# Designing a minibinder against a bacterial metallopeptidase family protein

The target is a metallopeptidase family protein from bacteria.

Target sequence: MIISRSVFERLVVQALDDLPEEFLAALDNVDVVIEREPTREQRLAAGVGGGTLFGLYEGVPQTEREGYGFVLPDKITIFKGPIMRYARTHAEIREIVRDTVIHELAHHFGISDERLRELGRY

Starting binder: GYLQVSVLYEDDDGNSHIYTARAPVDDDNVEADLARFRRRLRRRFRRMLRSPRRYRRALRAALRALRIVR

Predicted complex (target, then binder):
């Protein structure tokens, strides 16, 4: 599917606005970054090889945060190319983004699959 | 209720970022909670953006998008 950059960005904002409260809190020190395609290094880090990668959490090592309330931002990168090749509608774009962010946050912060099912009970 | 913002901004390299933040707000203390949240936003964008032009643009967009959710 083909949409403009600004439309894609708006769909990402909408998806993030509707996240369950627990995940909204987790985004406080995490930016969402939009890139066109994953790099080779990002694919290796995610362990996907030649498969599809919709997003990736990339953190800053804790050893670089010393003695002072300064917090270096982590990021979740959303890959526009893979998502647009997969999705058929704007609603599917929002759903993929929402699920990708939830999954990346859950994996990074150790939220169990059972807890995820309770939150996504909906 | 909560104070909430979702803002699209560009970093110093031109990459698009979306920052989402939420903080509780006390109905009896809205002005103080709002001031605290605005200071948090300023601190956040100062860490992310070295360009004064990009900083002002991002902060202005965030303050415009800031809302109370009940």
């Amino acid at each position: 599917m083909i949409i403009s950059r600004s439309v894609f960005e708006r769909l990402v904002v909408q998806a993030l606005d509707d996240l369950p409260e627990e995940f909204l809190a987790a985004l406080d020190n995490v930016d969402v970054v939009i890139e066109r395609e994953p790099t080779r290094e990002q694919r290796l880090a995610a362990g996907v090889g030649g498969g599809t990668l919709f997003g990736l959490y990339e953190g800053v090592p804790q050893t670089e945060r010393e003695g002072y309330g300064f917090v270096l931002p982590d990021k979740i990168t959303i890959f526009k190319g893979p998502i647009m090749r997969y999705a058929r509608t704007h609603a599917e774009i929002r759903e993929i983004v929402r699920d990708t962010v939830i999954h990346e946050l859950a994996h990074h912060f150790g939220i169990s699959d059972e807890r995820l099912r309770e939150l996504g009970r909906y | 209720g909560y104070l909430q913002v979702s803002v699209l901004y560009e970093d110093d390299d031109g990459n698009s970022h979306i920052y989402t933040a939420r903080a509780p707000v006390d109905d009896d203390n809205v002005e103080a909670d709002l001031a605290r949240f605005r200071r948090r936003l300023r601190r956040r964008f100062r860490r992310m953006l070295r360009s004064p032009r990009r900083y002002r643009r991002a902060l202005r967009a965030a303050l415009r998008a800031l809302r109370i959710v009940r």

All structures and outcomes described here are a model's predictions, plausible but untested by experiment.

## The binder's first two strands

The first mutant is Tyr2→Arg/Ile18→Met. Tyr2, on the binder's first strand, only grazes target Glu21. Ile18, on the second, rests against target Val12, Val13 and Leu16 and pairs its backbone with Val32. Predicted affinity is much lower, so the starting design remains the parent. The model cannot place this mutant reliably. Flexible methionine may fit the hydrophobic patch poorly, but either edit could be responsible.

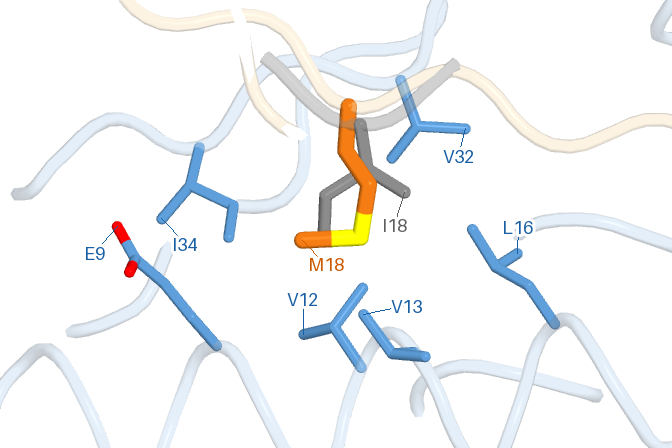
Ile18→Met near target Val12, Val13 and Leu16, with the old side chain gray, the new one orange and target residues blue. Only one of the repeated predictions is pictured each time, with dashes for its possible hydrogen bonds; the description keeps to bonds found in a majority of the models.

Ser6→Ile/Thr20→Val replaces a first-strand serine hydrogen-bonded to target Asp17 and a second-strand threonine that skims target Leu16, Leu24, Leu27 and Asp28. This mutant is predicted to bind much more tightly and becomes the parent. Ile6 lies against Asp17, Val20 meets Leu27, and binder Ser16 settles against target Glu9 and Ile34. Exchanging a hydroxyl for a methyl plausibly suits the leucines, though the two edits' contributions cannot be separated.

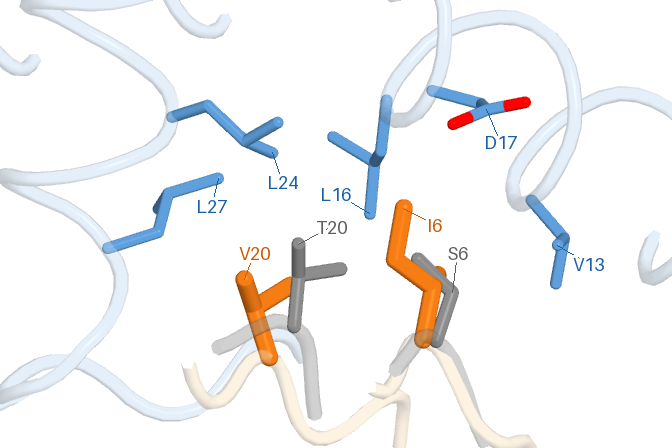
Ser6→Ile/Thr20→Val with target Leu16, Asp17, Leu24 and Leu27.

Ile6→Tyr puts an aromatic ring where isoleucine leans on target Asp17. Computed binding goes down, and Ile6 stays. The tyrosine touches target Leu16 and hydrogen-bonds to Asp17, but binder Arg67 loses its salt bridge to that aspartate. The ring may be too bulky for this spot.

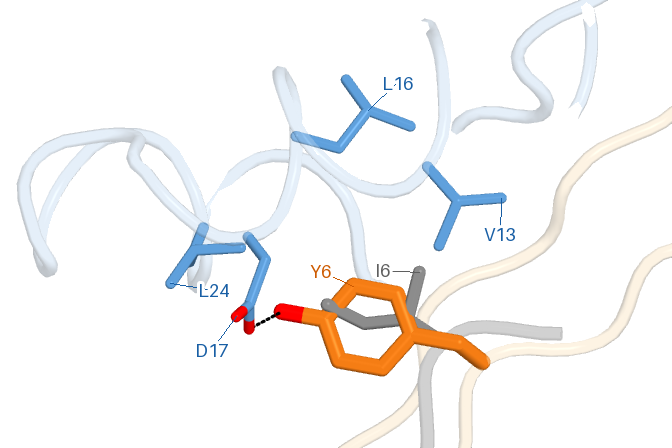
Ile6→Tyr beside target Leu16 and Asp17.

## Around target Arg5

Glu10→Asp shortens the first-strand residue that forms a salt bridge with target Arg5. Predicted affinity is about the same, and the edit is not kept. Aspartate makes the bridge too, so either length appears to reach.

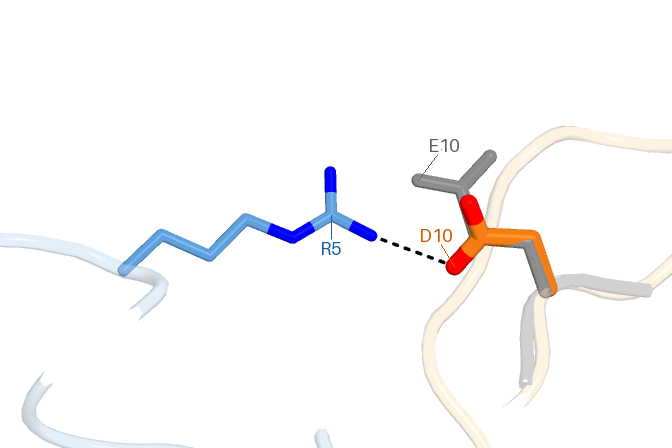
Glu10→Asp opposite target Arg5.

Asn15→Thr alters a second-strand residue in only glancing contact with target Arg5. The modelled interface improves, and this mutant becomes the parent. Thr15 merely brushes target Arg5, Val33 and Ile34, so contacts do not explain the gain. Threonine is β-branched and favors an extended backbone, which might steady the strand.

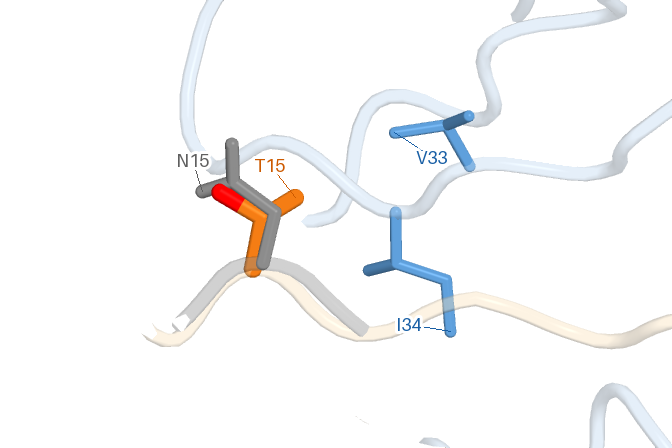
Asn15→Thr near target Val33 and Ile34.

Next door, Ser16→Gln replaces a serine that hydrogen-bonds to target Arg5 and Glu9 and nestles against Ile34. The mutant is predicted to bind more weakly and is dropped. Glutamine still touches Glu9 and pairs its backbone with Ile34, but both of the serine's other hydrogen bonds disappear, and binder Glu10 and Gly14 let go of Arg5. The longer side chain probably unsettles this whole polar cluster.

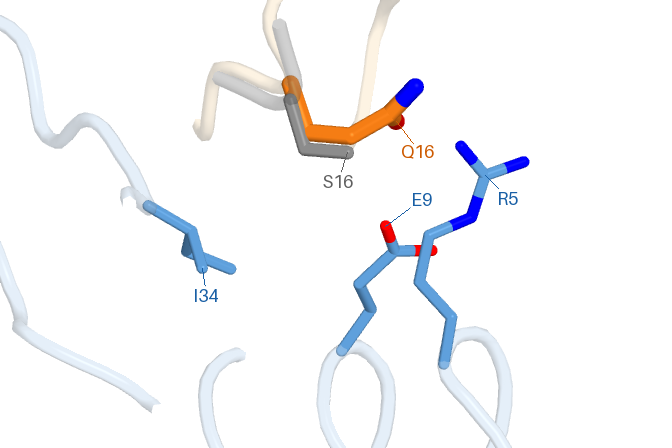
Ser16→Gln among target Arg5, Glu9 and Ile34.

## The target's loops and acidic residues

Arg47→Ala trims a residue on the binder's helix that lies against Phe70 in a target loop. Computed binding hardly moves, and the parent stands. Alanine still touches Phe70, suggesting that the rest of the arginine adds little.

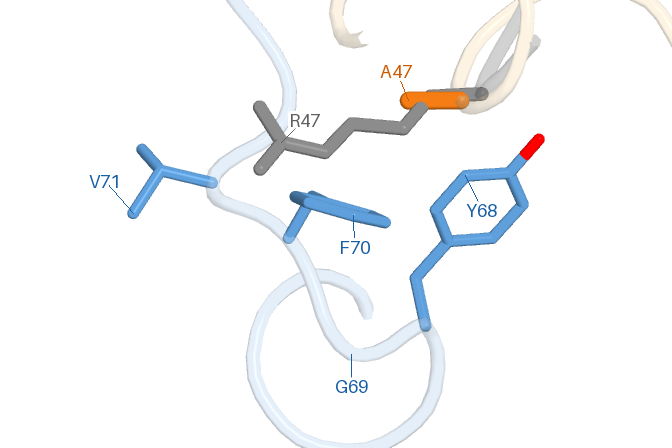
Arg47→Ala beside target Tyr68, Gly69, Phe70 and Val71.

Ala21→Arg adds a charge on the second strand, where alanine scarcely reaches target Asp28. Predicted affinity stays level, so Ala21 remains. Arg21 forms a salt bridge with Asp28 while binder Arg40 loses its own, which looks like one bridge traded for another.

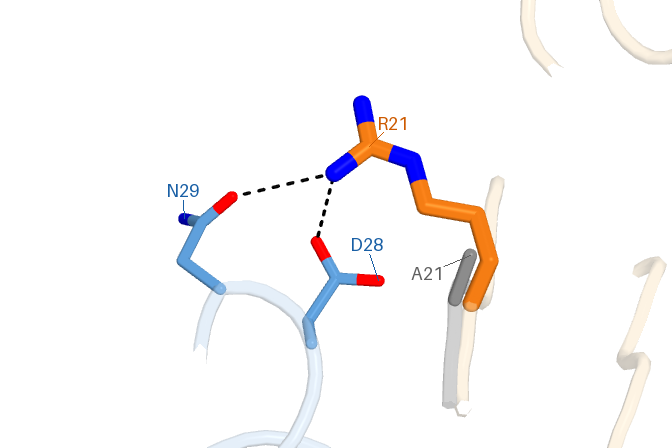
Ala21→Arg with target Asp28 and Asn29.

Leu8→Val/Arg47→Phe changes a first-strand leucine resting on target Glu9 and the arginine against target Phe70. The modelled interface is no better or worse, and neither edit is carried forward. Val8 keeps the Glu9 contact, Phe47 lies against target Leu72, and binder Gln4 and Ile6 pick up target Asp17 and Val13, respectively. The new packing seems worth about as much as the old.

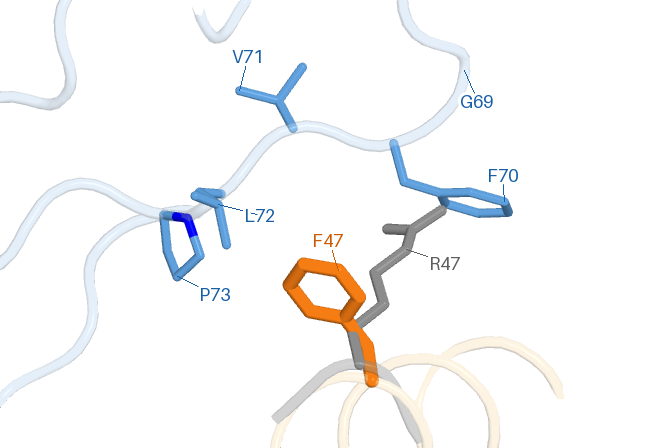
Arg47→Phe near target Phe70, Leu72 and Pro73.

Leu8→Glu/Arg67→Val replaces that same leucine by target Glu9, along with the third-strand arginine bridging to target Asp17. Computed binding goes down sharply, and the parent is retained. Glu8 puts negative charge next to Glu9, and Val67 makes no lasting contact with the target. Repulsion and the missing salt bridge could both matter on this acidic helix, in unknown proportions.

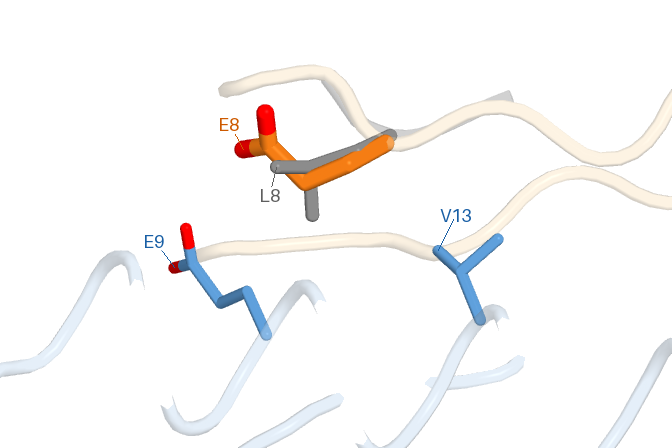
Leu8→Glu beside target Glu9 and Val13.

Glu10→Ser removes the carboxylate paired with target Arg5. The mutant is predicted to bind about as well as the parent, which stays. Serine has no stable target contact, so the salt bridge probably contributes little, as is common for ion pairs exposed to water.

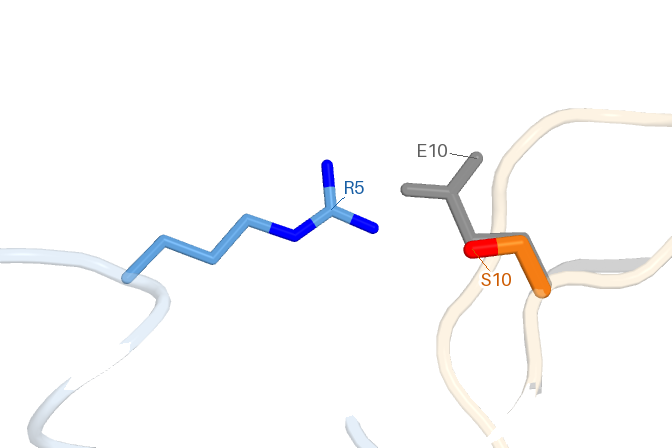
Glu10→Ser near target Arg5.

On the binder's helix, Met48→Arg changes a residue in contact with target Pro73. Predicted affinity is essentially unchanged, and Met48 is kept. Arginine holds on to Pro73 and adds a salt bridge to target Asp31, but binder Arg22 and Arg47 lose their packing against target Glu21 and Phe70, respectively. These effects may cancel.

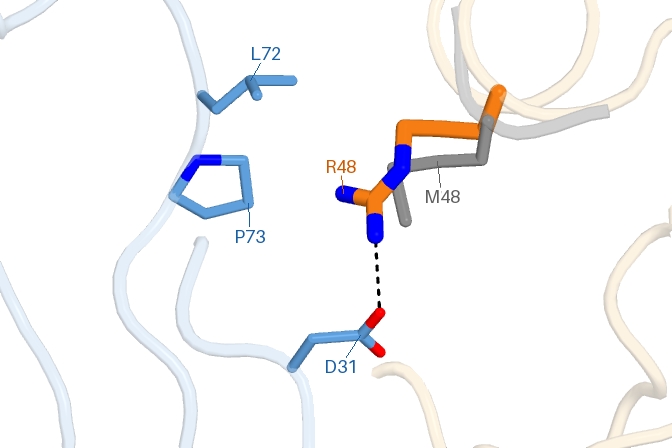
Memory of position aside, Met48→Arg is shown with target Asp31, Leu72 and Pro73.

One helical turn away, Arg44→Phe replaces an arginine that forms a salt bridge with target Asp31. Computed binding goes up, making this mutant the parent. The ring lies against target Asp31, Phe70 and Pro73, and binder Tyr19 gains a hydrogen bond to target Asn29. Covering the loop's nonpolar side chains is apparently worth more than the charge pair.

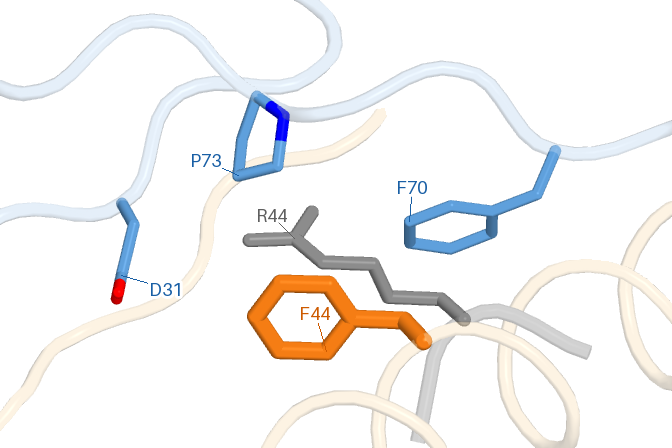
Arg44→Phe among target Asp31, Phe70 and Pro73.

## The sheet against the target's helix and strand

Glu10→Ile puts a hydrophobic residue in place of target Arg5's salt-bridge partner. The modelled interface holds steady, and the edit is set aside. Isoleucine only skims target Arg5 and Glu9, again suggesting that the bridge is dispensable.

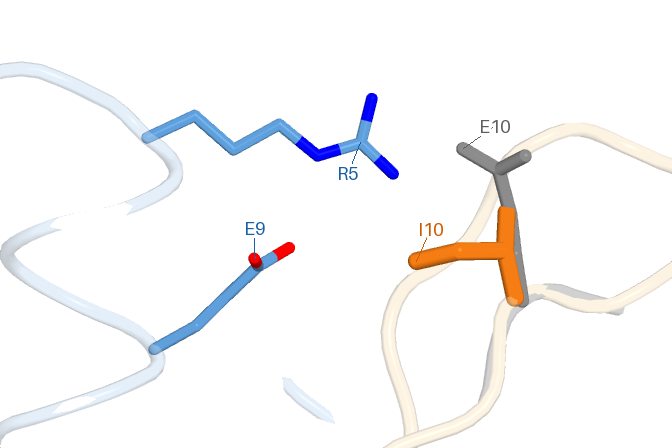
Glu10→Ile near target Arg5 and Glu9.

Leu8→Pro introduces proline where leucine meets target Glu9. Predicted affinity barely shifts, so Leu8 stays. Proline touches target Val13 instead. Backbone pairing between binder Val20 and target Asn29 is lost, while binder Arg22 gains such a pairing with target Asp28. Proline usually disrupts strands, and this rearrangement may compensate.

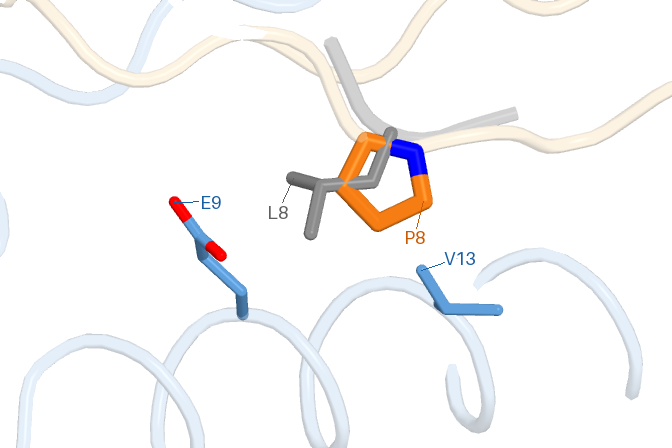
Leu8→Pro with target Glu9 and Val13.

Ile18→Val/Arg40→Gly shortens the isoleucine lying among target Val12, Val13, Leu16 and Ile34, and removes the helix arginine bridging to target Asp28. Computed binding is comparable to the parent's, and neither edit is adopted. Val18 retains Val13, Leu16 and the backbone pairing with target Val32, while Gly40 makes no persistent contact. A smaller branched side chain seems adequate here, and the salt bridge inessential.

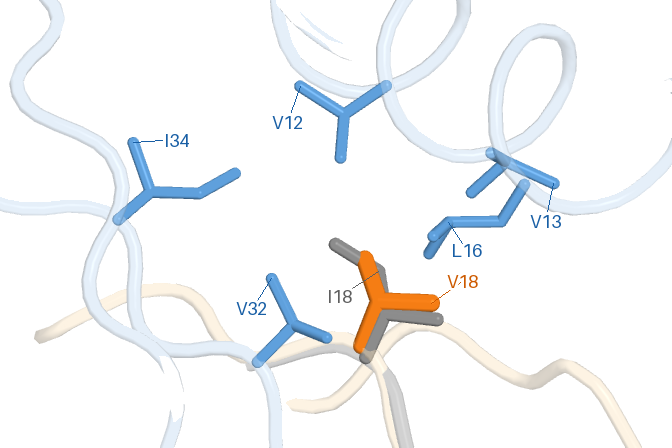
Ile18→Val amid target Val12, Val13, Leu16, Val32 and Ile34.

Val20→Ile enlarges a residue that touches target Leu27 and pairs its backbone with Asn29 and Val30. The mutant is predicted to bind much as before, and Val20 remains. Isoleucine keeps those contacts and also reaches target Leu16, so the site appears to accept either β-branched hydrophobic residue.

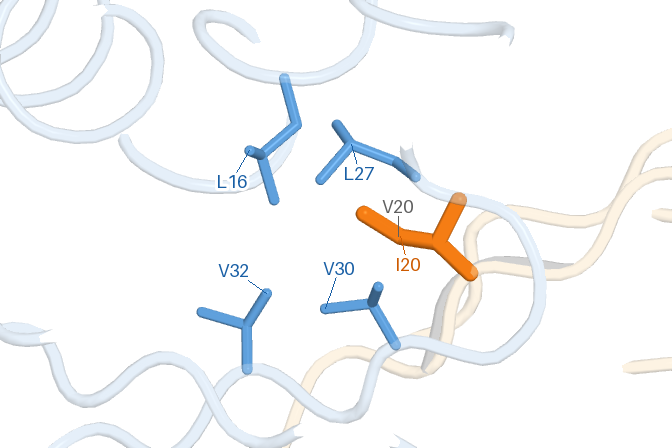
Val20→Ile with target Leu16, Leu27, Val30 and Val32.

Tyr9→Leu replaces a first-strand tyrosine that both lies against target Asp31 and hydrogen-bonds to it. The edit is predicted to diminish binding greatly and is rejected. Leucine has no steady hold on the target, and binder Ile6 and Ile18 lose contact with target Leu16 and Ile34, respectively. Tyrosine's reach and hydroxyl probably help seat the whole sheet.

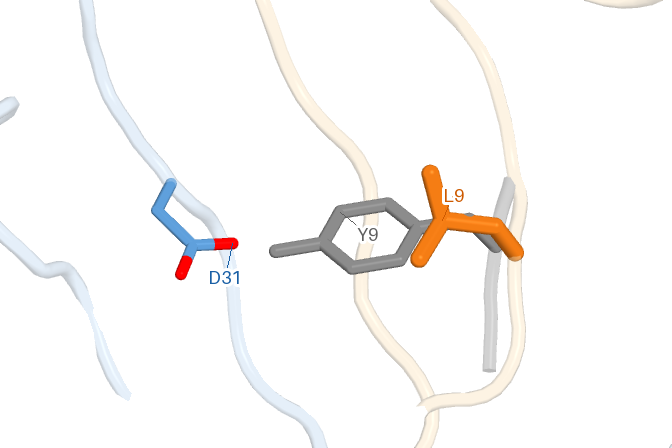
Tyr9→Leu opposite target Asp31.

Leu8→Asn places a neutral amide where leucine rests on target Glu9. Predicted affinity is little changed, and the parent stands. Asparagine keeps that contact, although binder Ser16 loses its hydrogen bond to target Arg5 and binder Arg43 leaves target Phe70. Binder position 8 does not seem to need a hydrophobic residue.

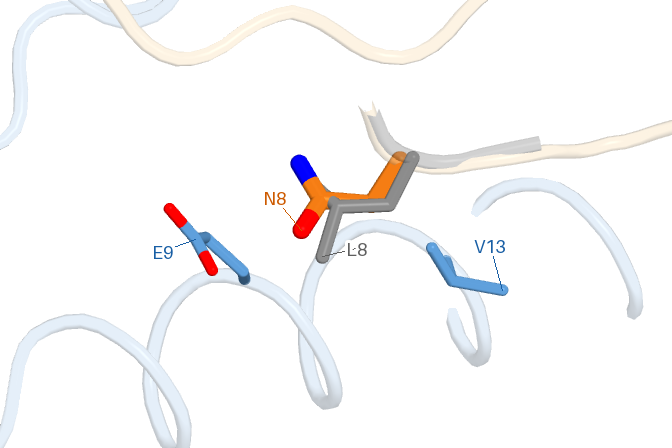
Leu8→Asn beside target Glu9 and Val13.

## The whole interface

The best design carries Ser6→Ile/Asn15→Thr/Thr20→Val/Arg44→Phe and is predicted to bind much more tightly than the start, with a confidently modelled interface.

Final binder: GYLQVIVLYEDDDGTSHIYVARAPVDDDNVEADLARFRRRLRRFFRRMLRSPRRYRRALRAALRALRIVR

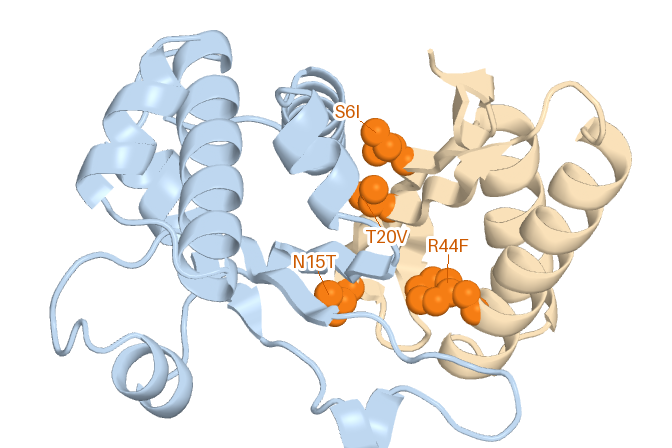
The final complex, with the target pale blue, the binder pale orange and side chains that differ from the start as orange spheres.

The predictions favor a binder whose second strand pairs with the target's strand from Asn29 to Ile34, through the backbones of binder residues 16, 18 and 20. Binder positions 18 and 20 suit branched hydrophobic side chains, which meet target Val13, Leu16 and Leu27. Small, polar serine is preferred to glutamine at binder position 16, and threonine to asparagine at 15.

On the binder's first strand, the model favors Tyr9 reaching target Asp31, and isoleucine over tyrosine at position 6. On its helix, phenylalanine is preferred to arginine at position 44, against target Phe70 and Pro73. Binder positions 10 and 47 are permissive, and position 8 accepts every uncharged residue tried.

New salt bridges from binder positions 21 and 48 bring no predicted gain. The changes to avoid are leucine at 9, glutamine at 16, tyrosine at 6, the pair Tyr2→Arg/Ile18→Met, and an acid facing target Glu9 combined with the loss of binder Arg67.